# A nanobody against a DUF4406 protein from Treponema pectinovorum

The target was a DUF4406 domain-containing protein from the bacterium Treponema pectinovorum, possibly represented here by a single domain.

Target sequence: MKIYIAGKISGNPCYKDDFNLAEKELTALGHSVMNPAWLKDGREFSWKDYMTASRGMQEVCDAVFFIEGWQTSKGAQKEFVFAVESEQKIFFNIHEVPQCTPNEKTAG

The site lay along one helix and its neighboring loops and strand, a surface mixing hydrophobic, polar and charged side chains. The binder was a nanobody of 120 residues, whose three variable loops are called CDR1, CDR2 and CDR3.

Starting nanobody: EVQLVESGGGLVQAGGSLRLSCAASGFAASKRSMYWYRQAPGKEREWVAAILRDGTTFYADSVKGRFTISRDNSKNTVYLQMNSLKPEDTAVYYCNVVRLLRGGDLRYYWGQGTQVTVSS

The predicted pose of the binder on its target:
């Protein structure tokens, strides 16, 4: 699957570690990942600019993986609503995520 | 046309309970995910709870364990049972449904809101 990672960024000084760990775990299960922590800080970019860019990352995915603590983040709450309304699969911990099987991925 | 009418708000002491109702018209509440939001004075509107089409429920961390969202399909109505209320729950509560538009944009439909005031 293509999986977008969502979670709390603002007010979380360790967010890059959390997001990159999630990417590592999901990649180990054979999935492709869109990780908004790849986006570098630019002093002229607003929170809205980053939400716009990350929406494109989310839109191309089949599923969203929510890092623990996401419920306190307004950005992650918006990503949750989009995931629900666009019928993306939703995961809250790594144990819920299936391994990417060769038959499903290699059907092409 | 989509219409949402909230009711059940009021003044309640801390530790008390209220049940909010959202009467929906112009669509079947059983066929849409529905949401509760709230807005305290001087703050942005924030998500509170969701009930999905399949009945699965989700809650903001600040209300988890205290609030319960539910749906009565026979009345086309969504409820928010609020227990163990705290002064920080004071807000206008809004019922909401969302439509995914062509192109990936979301359109939000809001009711008029119902005031909940929790006194200490």
């Amino acid at each position: 699957m293509k999986i977008y990672i969502a979670g709390k960024i603002s007010g979380n000084p360790c967010y890059k570690d959390d997001f990159n760990l999630a990417e590592k775990e999901l990649t180990a299960l054979g999935h492709s990942v869109m990780n908004p922590a790849w986006l570098k800080d630019g002093r002229e970019f607003s929170w809205k600019d980053y939400m716009t860019a990350s929406r494109g990352m989310q839109e191309v995915c089949d599923a969203v993986f929510f890092i623990e603590g996401w419920q306190t983040s307004k950005g992650a709450q918006k990503e949750f609503v989009f995931a629900v309304e666009s019928e993306q699969k939703i995961f809250f911990n790594i144990h819920e995520v299936p391994q990417c099987t060769p038959n499903e991925k290699t059907a092409g | 046309e989509v219409q949402l009418v909230e009711s059940g708000g009021g003044l309640v002491q801390a530790g008390g309970s209220l049940r909010l109702s959202c009467a929906a018209s112009g669509f079947a509440a059983s066929k849409r995910s529905m949401y509760w939001y709230r807005q305290a004075p001087g703050k942005e509107r924030e998500w509170v709870a969701a009930i999905l089409r399949d009945g699965t429920t989700f809650y903001a961390d600040s209300v988890k364990g205290r609030f319960t969202i539910s749906r009565d399909n026979s009345k086309n109505t969504v409820y928010l049972q609020m227990n163990s209320l705290k002064p920080e729950d004071t807000a206008v509560y809004y019922c909401n449904v969302v439509r995914l538009l062509r192109g990936g944009d979301l359109r939000y439909y809001w009711g008029q809101g119902t005031q909940v005031t929790v006194s200490s």

Residues are numbered sequentially along each chain, not by an antibody scheme. Every structure and effect described here came from comparing computed models, not from measurement. Each trial introduced a pair of mutations into the current lead, the best nanobody up to that point, so neither member of a pair was tested alone.

## CDR1 and CDR3 along the target helix

Trial 1 combined p.Tyr35Ser with p.Leu106Ser. In CDR1, Tyr35 had rested against target Val81 and hydrogen-bonded to target Glu85; in CDR3, Leu106 had covered target Val81 and Phe82. Calculations indicated that the pair strongly disfavored complex formation. No reliable binding arrangement emerged, plausibly because serine is too small and polar to cover this hydrophobic surface.

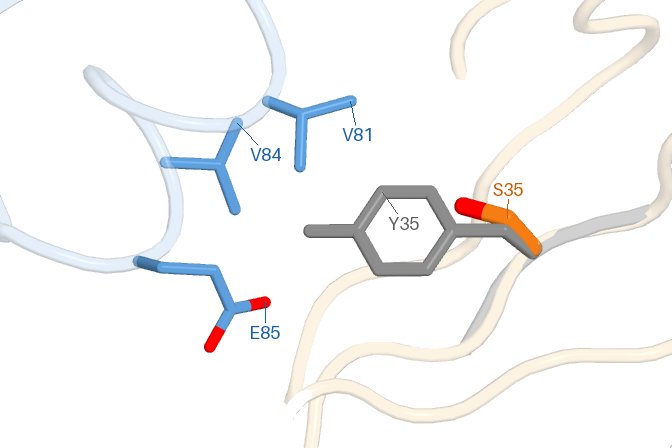
The p.Tyr35Ser variant overlaid on the earlier design's pose near target Val81, Val84 and Glu85, with the old side chain gray, the new one orange and target residues blue. Only one of the repeated predictions is pictured each time, with dashes for its possible hydrogen bonds; the text goes by what most predictions agree on, which may be fewer bonds.

Trial 2 tested p.Ser33Lys and p.Tyr35His, both in CDR1. Ser33 had only grazed target Val84 and Glu85, while Tyr35 engaged Val81 and Glu85. Relative to the current lead, the predicted interaction was much weaker, and the variant could not be placed with confidence. Histidine can form hydrogen bonds but may lack the reach of tyrosine.

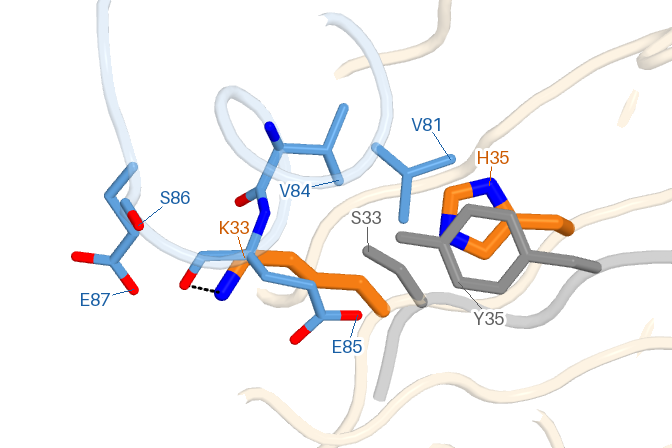
The mutations p.Tyr35His and p.Ser33Lys beside target Val81, Val84, Glu85 and Glu87.

Trial 3 introduced p.Ser33Met, at the edge of target Val84 and Glu85, and p.Leu106His, over target Val81 and Phe82. Modelled binding worsened sharply, leaving the position of the nanobody uncertain. Methionine may have crowded CDR1, or the polar histidine ring may have suited the hydrophobic patch poorly.

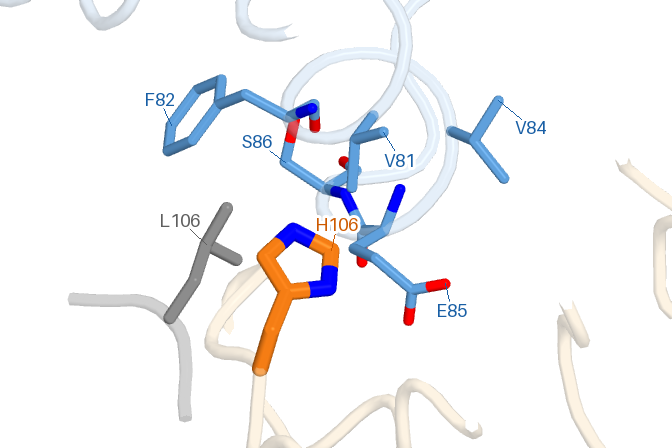
The p.Leu106His variant overlaid on the earlier design's pose near target Val81, Phe82 and Glu85.

Trial 4 altered CDR3 with p.Leu100Ile and p.Tyr108Arg. Leu100 had lain against target Phe82, Glu85 and Ser86, and Tyr108 against target Val81. The variant was predicted to lower affinity greatly, and no dependable complex was obtained. Putting a charge in place of an aromatic ring beside valine seemed the harsher change, although the branching of isoleucine could also have mattered.

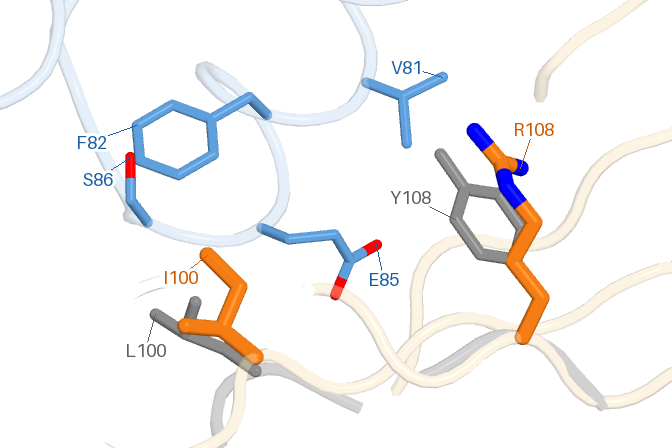
The mutations p.Leu100Ile and p.Tyr108Arg beside target Val81, Phe82, Glu85 and Ser86.

Trial 5 paired p.Ser33Phe with p.Leu106Ile, replacing the serine near target Val84 and Glu85 and the leucine on target Val81 and Phe82. The prediction was a large reduction in binding, without a trustworthy arrangement. Isoleucine preserved hydrophobic character, so bulk at position 33 or altered shape at 106 was the likelier cause. The starting nanobody remained the current lead.

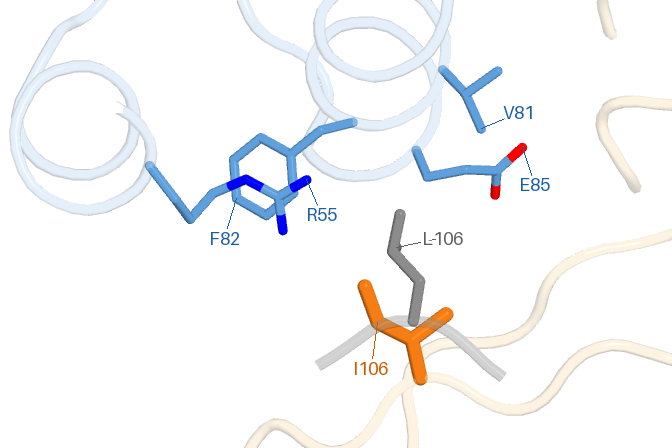
The p.Leu106Ile variant overlaid on the earlier design's pose near target Val81, Phe82 and Glu85.

## CDR2 and the margins of the site

Trial 6 brought together p.Arg53Tyr in CDR2 and p.Gly103Pro in CDR3. Arg53 had formed a salt bridge with target Glu87, and Gly103 had brushed target Glu59. Calculations indicated that the pair disfavored complex formation. Tyr53 found no steady partner, Pro103 still only brushed Glu59, and binder Leu100 lost its packing against target Glu85 and Ser86. The missing charge pair probably contributed, and proline may have reshaped CDR3.

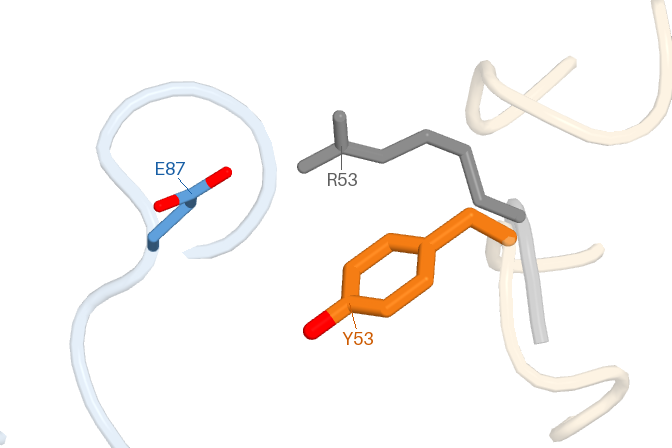
The mutation p.Arg53Tyr beside target Glu87.

Trial 7 made two CDR2 mutations, p.Arg53Lys and p.Phe58Leu. Arg53 had paired with target Glu87, and Phe58 had contacted target Phe80 and Phe92. The predicted interaction was stronger than that of the current lead. Lys53 kept the salt bridge, while Leu58 packed against Phe80 alone. Backbone hydrogen bonds appeared between binder Trp47 and target Gln77, and between binder Asp61 and target Gln71, suggesting that the nanobody had settled a little differently. This variant became the current lead.

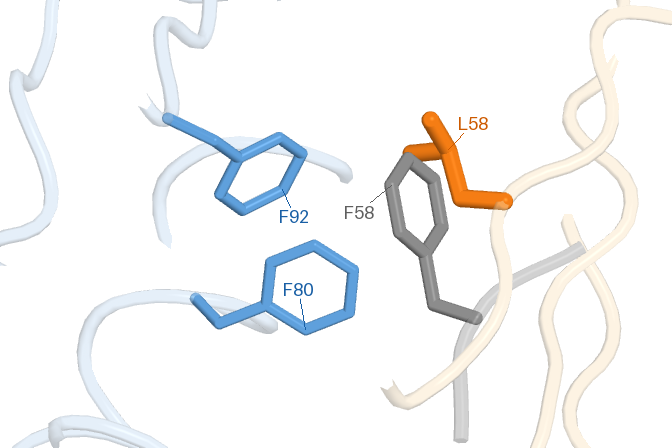
The mutation p.Phe58Leu beside target Phe80 and Phe92.

Trial 8 combined p.Ser33Gly, bordering target Val84 and Glu85, with p.Tyr108Phe, on target Val81. Computed binding worsened greatly. Both new residues kept their predecessors' contacts, but the backbone hydrogen bonds at binder Trp47 and Asp61 disappeared. The local contacts did not explain so large an effect; added flexibility from glycine was one possibility.

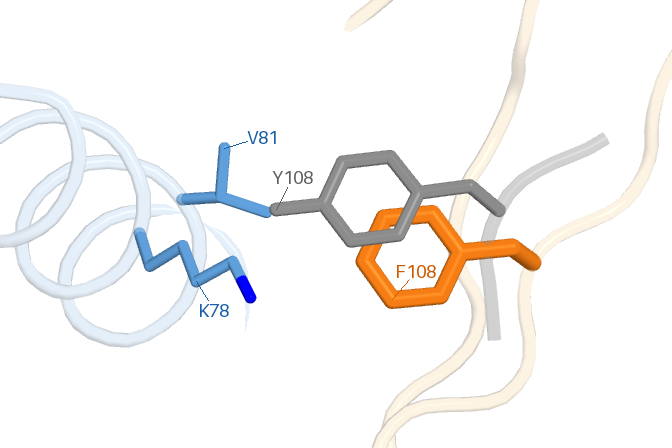
The mutation p.Tyr108Phe beside target Lys78 and Val81.

Trial 9 tested p.Tyr59Phe in CDR2 and p.Leu100Glu in CDR3. Tyr59 had made marginal contact with target Gln71, and Leu100 had packed against target Phe82 and Glu85. The variant was predicted to enhance affinity, although neither new side chain touched the target steadily.

Elsewhere, binder Tyr35 reached target Phe80, Tyr37 met target Gln77, and Glu44 formed a salt bridge with target Lys8. The backbone hydrogen bonds at binder Trp47 and Asp61 were lost, as was the packing of Val98 on target Glu85. The benefit therefore seemed indirect, perhaps a shift in how the nanobody sat. Both mutations were carried into the current lead.

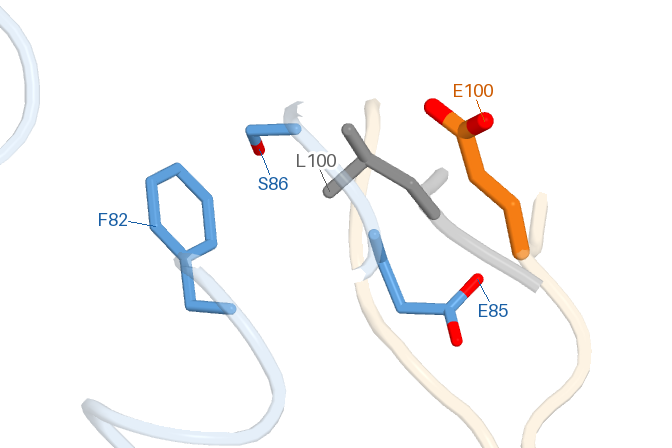
The mutation p.Leu100Glu beside target Phe82, Glu85 and Ser86.

## The helix face and its acidic end

Trial 10 introduced p.Tyr35Glu and p.Ala50Trp. Tyr35 by then spanned target Phe80, Val81 and Val84 while hydrogen-bonding to Glu85, and Ala50 in CDR2 sat against Phe80. The predicted call was greatly reduced binding, and no credible complex formed. Glutamate would be expected to repel target Glu85, and tryptophan may have overfilled the space beside Phe80.

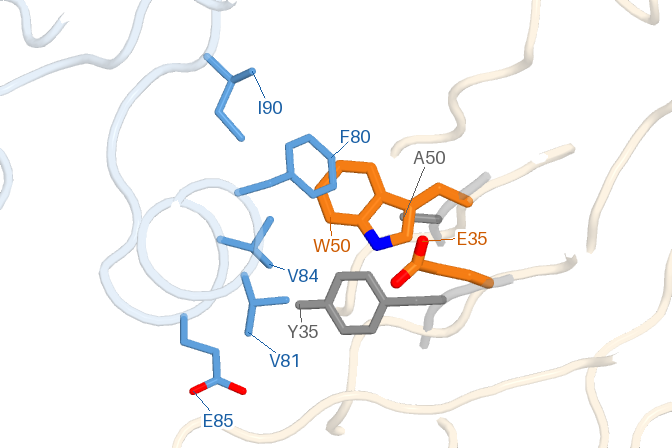
The mutations p.Tyr35Glu and p.Ala50Trp beside target Phe80, Val81, Val84 and Glu85.

Trial 11 paired p.Ser33Lys with p.Lys53Asn. Ser33 had skimmed target Val84 and Glu85, and Lys53 had held target Glu87. Calculations indicated that the pair strongly disfavored complex formation. Lys33 packed against Val84 and Glu85 and took over the bridge to Glu87, but Asn53 had no lasting contact and binder Glu44 lost target Lys8. A salt bridge supplied from another position was apparently not an equivalent substitute.

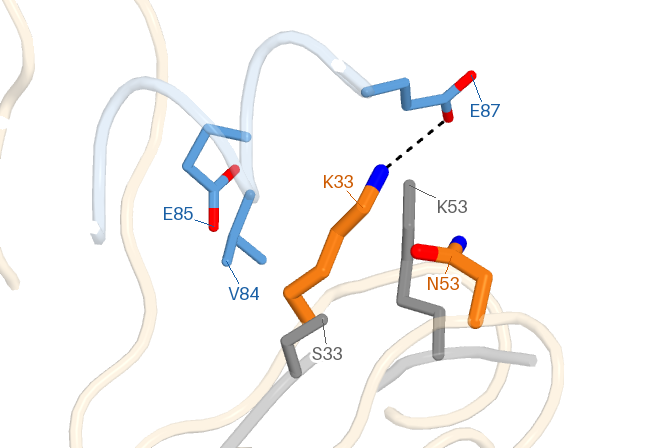
The mutations p.Ser33Lys and p.Lys53Asn beside target Val84, Glu85 and Glu87.

Trial 12 applied p.Tyr35Phe and p.Leu58Asp. Both original residues had packed against target Phe80, with Tyr35 also contacting Val81, Val84 and Glu85. Against the current lead, the modelled interaction was far weaker, with no well-defined placement. Phenylalanine lacks the hydroxyl needed to bond to Glu85, and aspartate would put a charge against an aromatic surface; either could have been responsible.

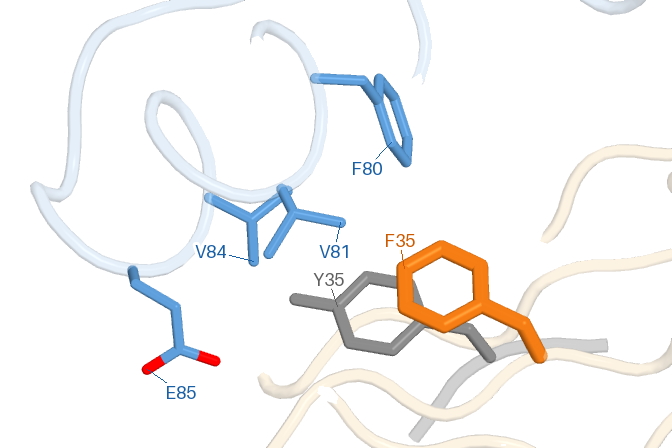
The mutation p.Tyr35Phe beside target Phe80, Val81, Val84 and Glu85.

Trial 13 combined p.Lys53Met, at the salt bridge to target Glu87, with p.Leu58Phe, against target Phe80. Predicted binding worsened markedly, and the complex could not be modelled confidently. Methionine resembles lysine in length but carries no charge. Since Phe58 had been accommodated in the starting design, loss of that charge was the more natural suspect.

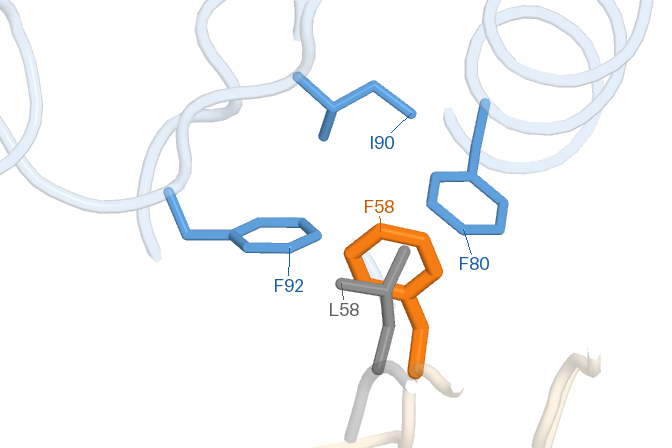
The mutation p.Leu58Phe beside target Phe80, Ile90 and Phe92.

Trial 14 tested p.Ser33His and p.Leu52Lys. Ser33 had lightly touched target Val84 and Glu85, and Leu52 in CDR2 had packed against Val84. The variant was predicted to lower affinity. His33 packed against both target residues, whereas Lys52 scarcely reached Val84. Binder Trp47 and Val98 regained their links to target Gln77 and Glu85, respectively, but the contacts that Tyr35, Tyr37 and Glu44 had gained in trial 9 vanished. Lysine was probably a poorer partner for valine than leucine had been.

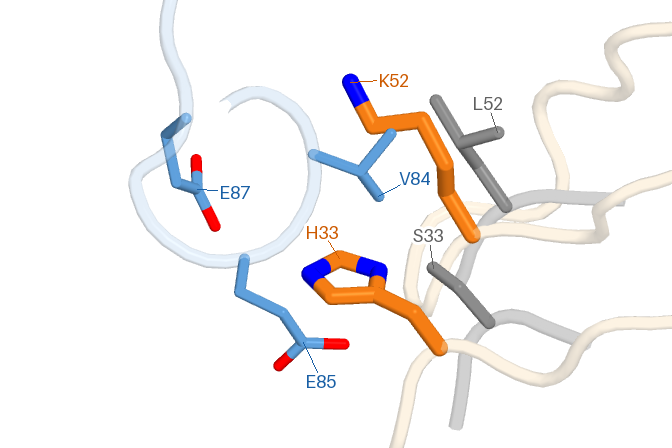
The mutations p.Ser33His and p.Leu52Lys beside target Val84, Glu85 and Glu87.

Trial 15 joined p.Ser33His, near target Val84 and Glu85, to p.Tyr35Gln, in the middle of the helix face from Phe80 to Glu85. The prediction was a steep loss of binding, with no reliable arrangement. His33 had permitted a defined complex in the previous trial, which pointed toward position 35. Glutamine can donate a hydrogen bond but offers no ring for packing.

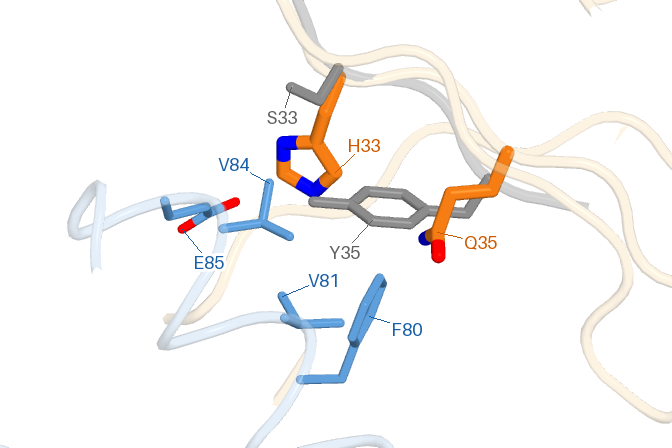
The mutations p.Tyr35Gln and p.Ser33His beside target Phe80, Val81, Val84 and Glu85.

Trial 16 introduced p.Ser33Phe and p.Lys53Arg, replacing the serine beside target Val84 and Glu85 and the lysine paired with target Glu87. Calculations indicated that the pair heavily disfavored complex formation, and its geometry was left unresolved. Arginine had bridged to Glu87 in the starting design, so the bulky Phe33 was the more probable obstacle.

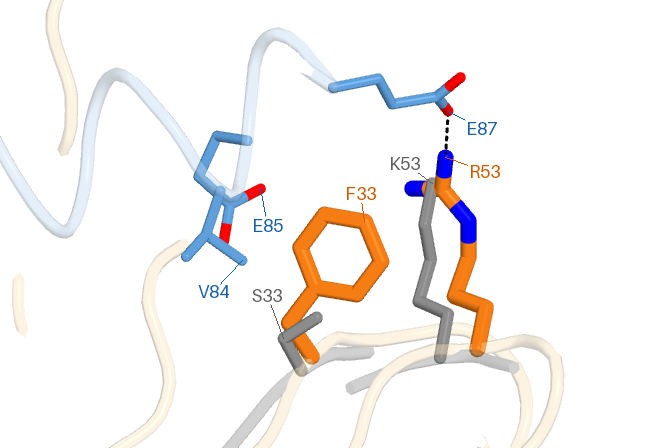
The mutations p.Ser33Phe and p.Lys53Arg beside target Val84, Glu85 and Glu87.

## CDR3 around target Val81

Trial 17 made the mutations p.Val98Thr and p.Tyr108Gly at two CDR3 residues that had both rested on target Val81. Relative to the current lead, still the variant from trial 9, the predicted interaction was much weaker. No convincing placement was found. Threonine added polarity and glycine removed an entire ring, which together probably left Val81 poorly covered.

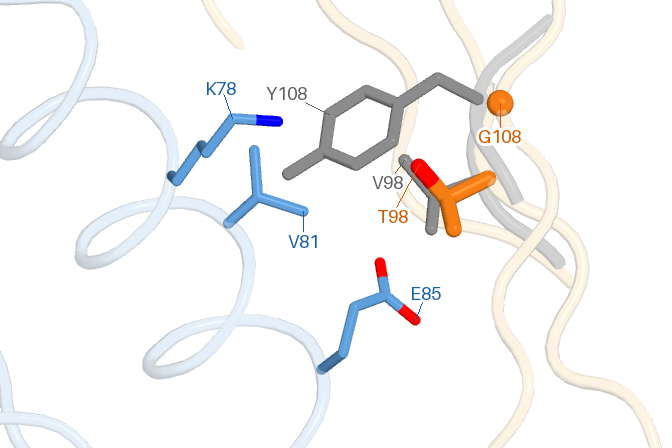
The p.Val98Thr and p.Tyr108Gly variant overlaid on the earlier design's pose near target Lys78, Val81 and Glu85.

Trial 18 paired p.Lys53Arg with p.Leu106Phe. Lys53 had bridged to target Glu87, while Leu106 by this stage only grazed target Val81. Computed binding improved. Arg53 maintained the salt bridge, Phe106 packed against target Val81, Phe82 and Glu85, and binder Val98 recovered its contact with Glu85. The large nonpolar ring plausibly filled space that leucine had left open, although arginine may have shared in the gain. Both mutations were kept.

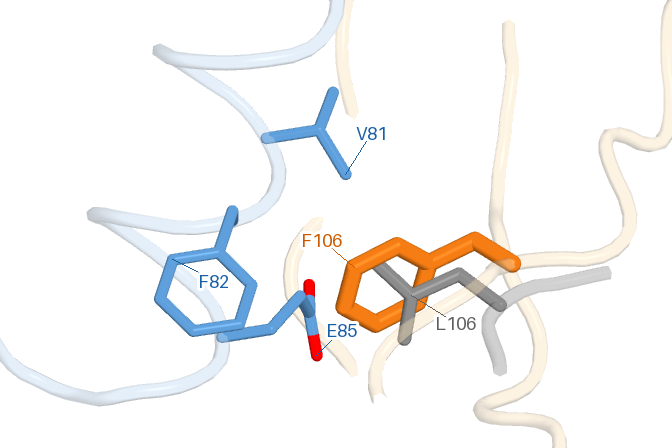
The mutation p.Leu106Phe beside target Val81, Phe82 and Glu85.

## The interface as a whole

The variant from trial 18 was the best overall, with a confidently modelled interface and predicted binding far better than at the start. It carried p.Phe58Leu, p.Tyr59Phe, p.Leu100Glu and p.Leu106Phe, position 53 having returned to arginine.

Final nanobody: EVQLVESGGGLVQAGGSLRLSCAASGFAASKRSMYWYRQAPGKEREWVAAILRDGTTLFADSVKGRFTISRDNSKNTVYLQMNSLKPEDTAVYYCNVVRELRGGDFRYYWGQGTQVTVSS

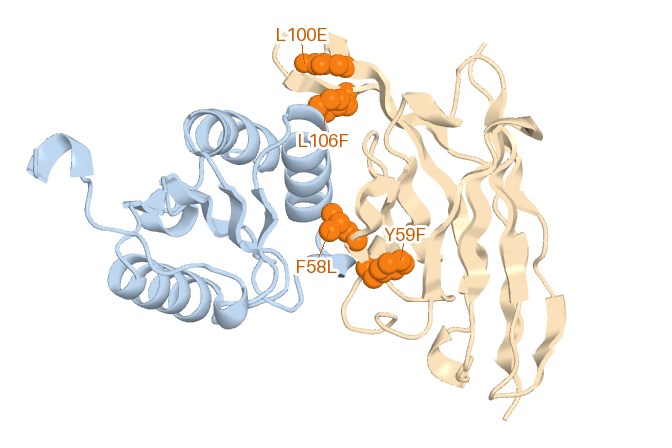
The whole final complex, with the target pale blue, the binder pale orange and side chains differing from the start shown as orange spheres.

The predictions favored broad hydrophobic coverage of the target helix, with polar pairing at its ends. Binder Tyr35 was central, laying its ring across target Phe80, Val81 and Val84 and hydrogen-bonding to Glu85. Val98, Phe106 and Tyr108 surrounded target Val81, with Phe106 extending to Phe82. Leu52 covered target Val84, while the small Ala50 and the larger Leu58 and Trp47 met Phe80, the last two also reaching Phe92.

At one margin, the predictions favored arginine or lysine at binder position 53, facing target Glu87. At the other, framework Glu44 paired with target Lys8, and Tyr37, Arg45, Glu46 and Trp47 engaged the region of target Gln71 to Gln77. Binder position 100 did not appear to need direct contact.

The changes to avoid, with the caution that all were tested in pairs, were replacing Tyr35, removing the positive charge at 53, enlarging Ala50, and putting polar or charged residues at the packing positions 52, 58, 98 and 106. Ser33 and Tyr108 also seemed best left alone, since every variant that altered either was predicted to bind less well, even when it made additional contacts.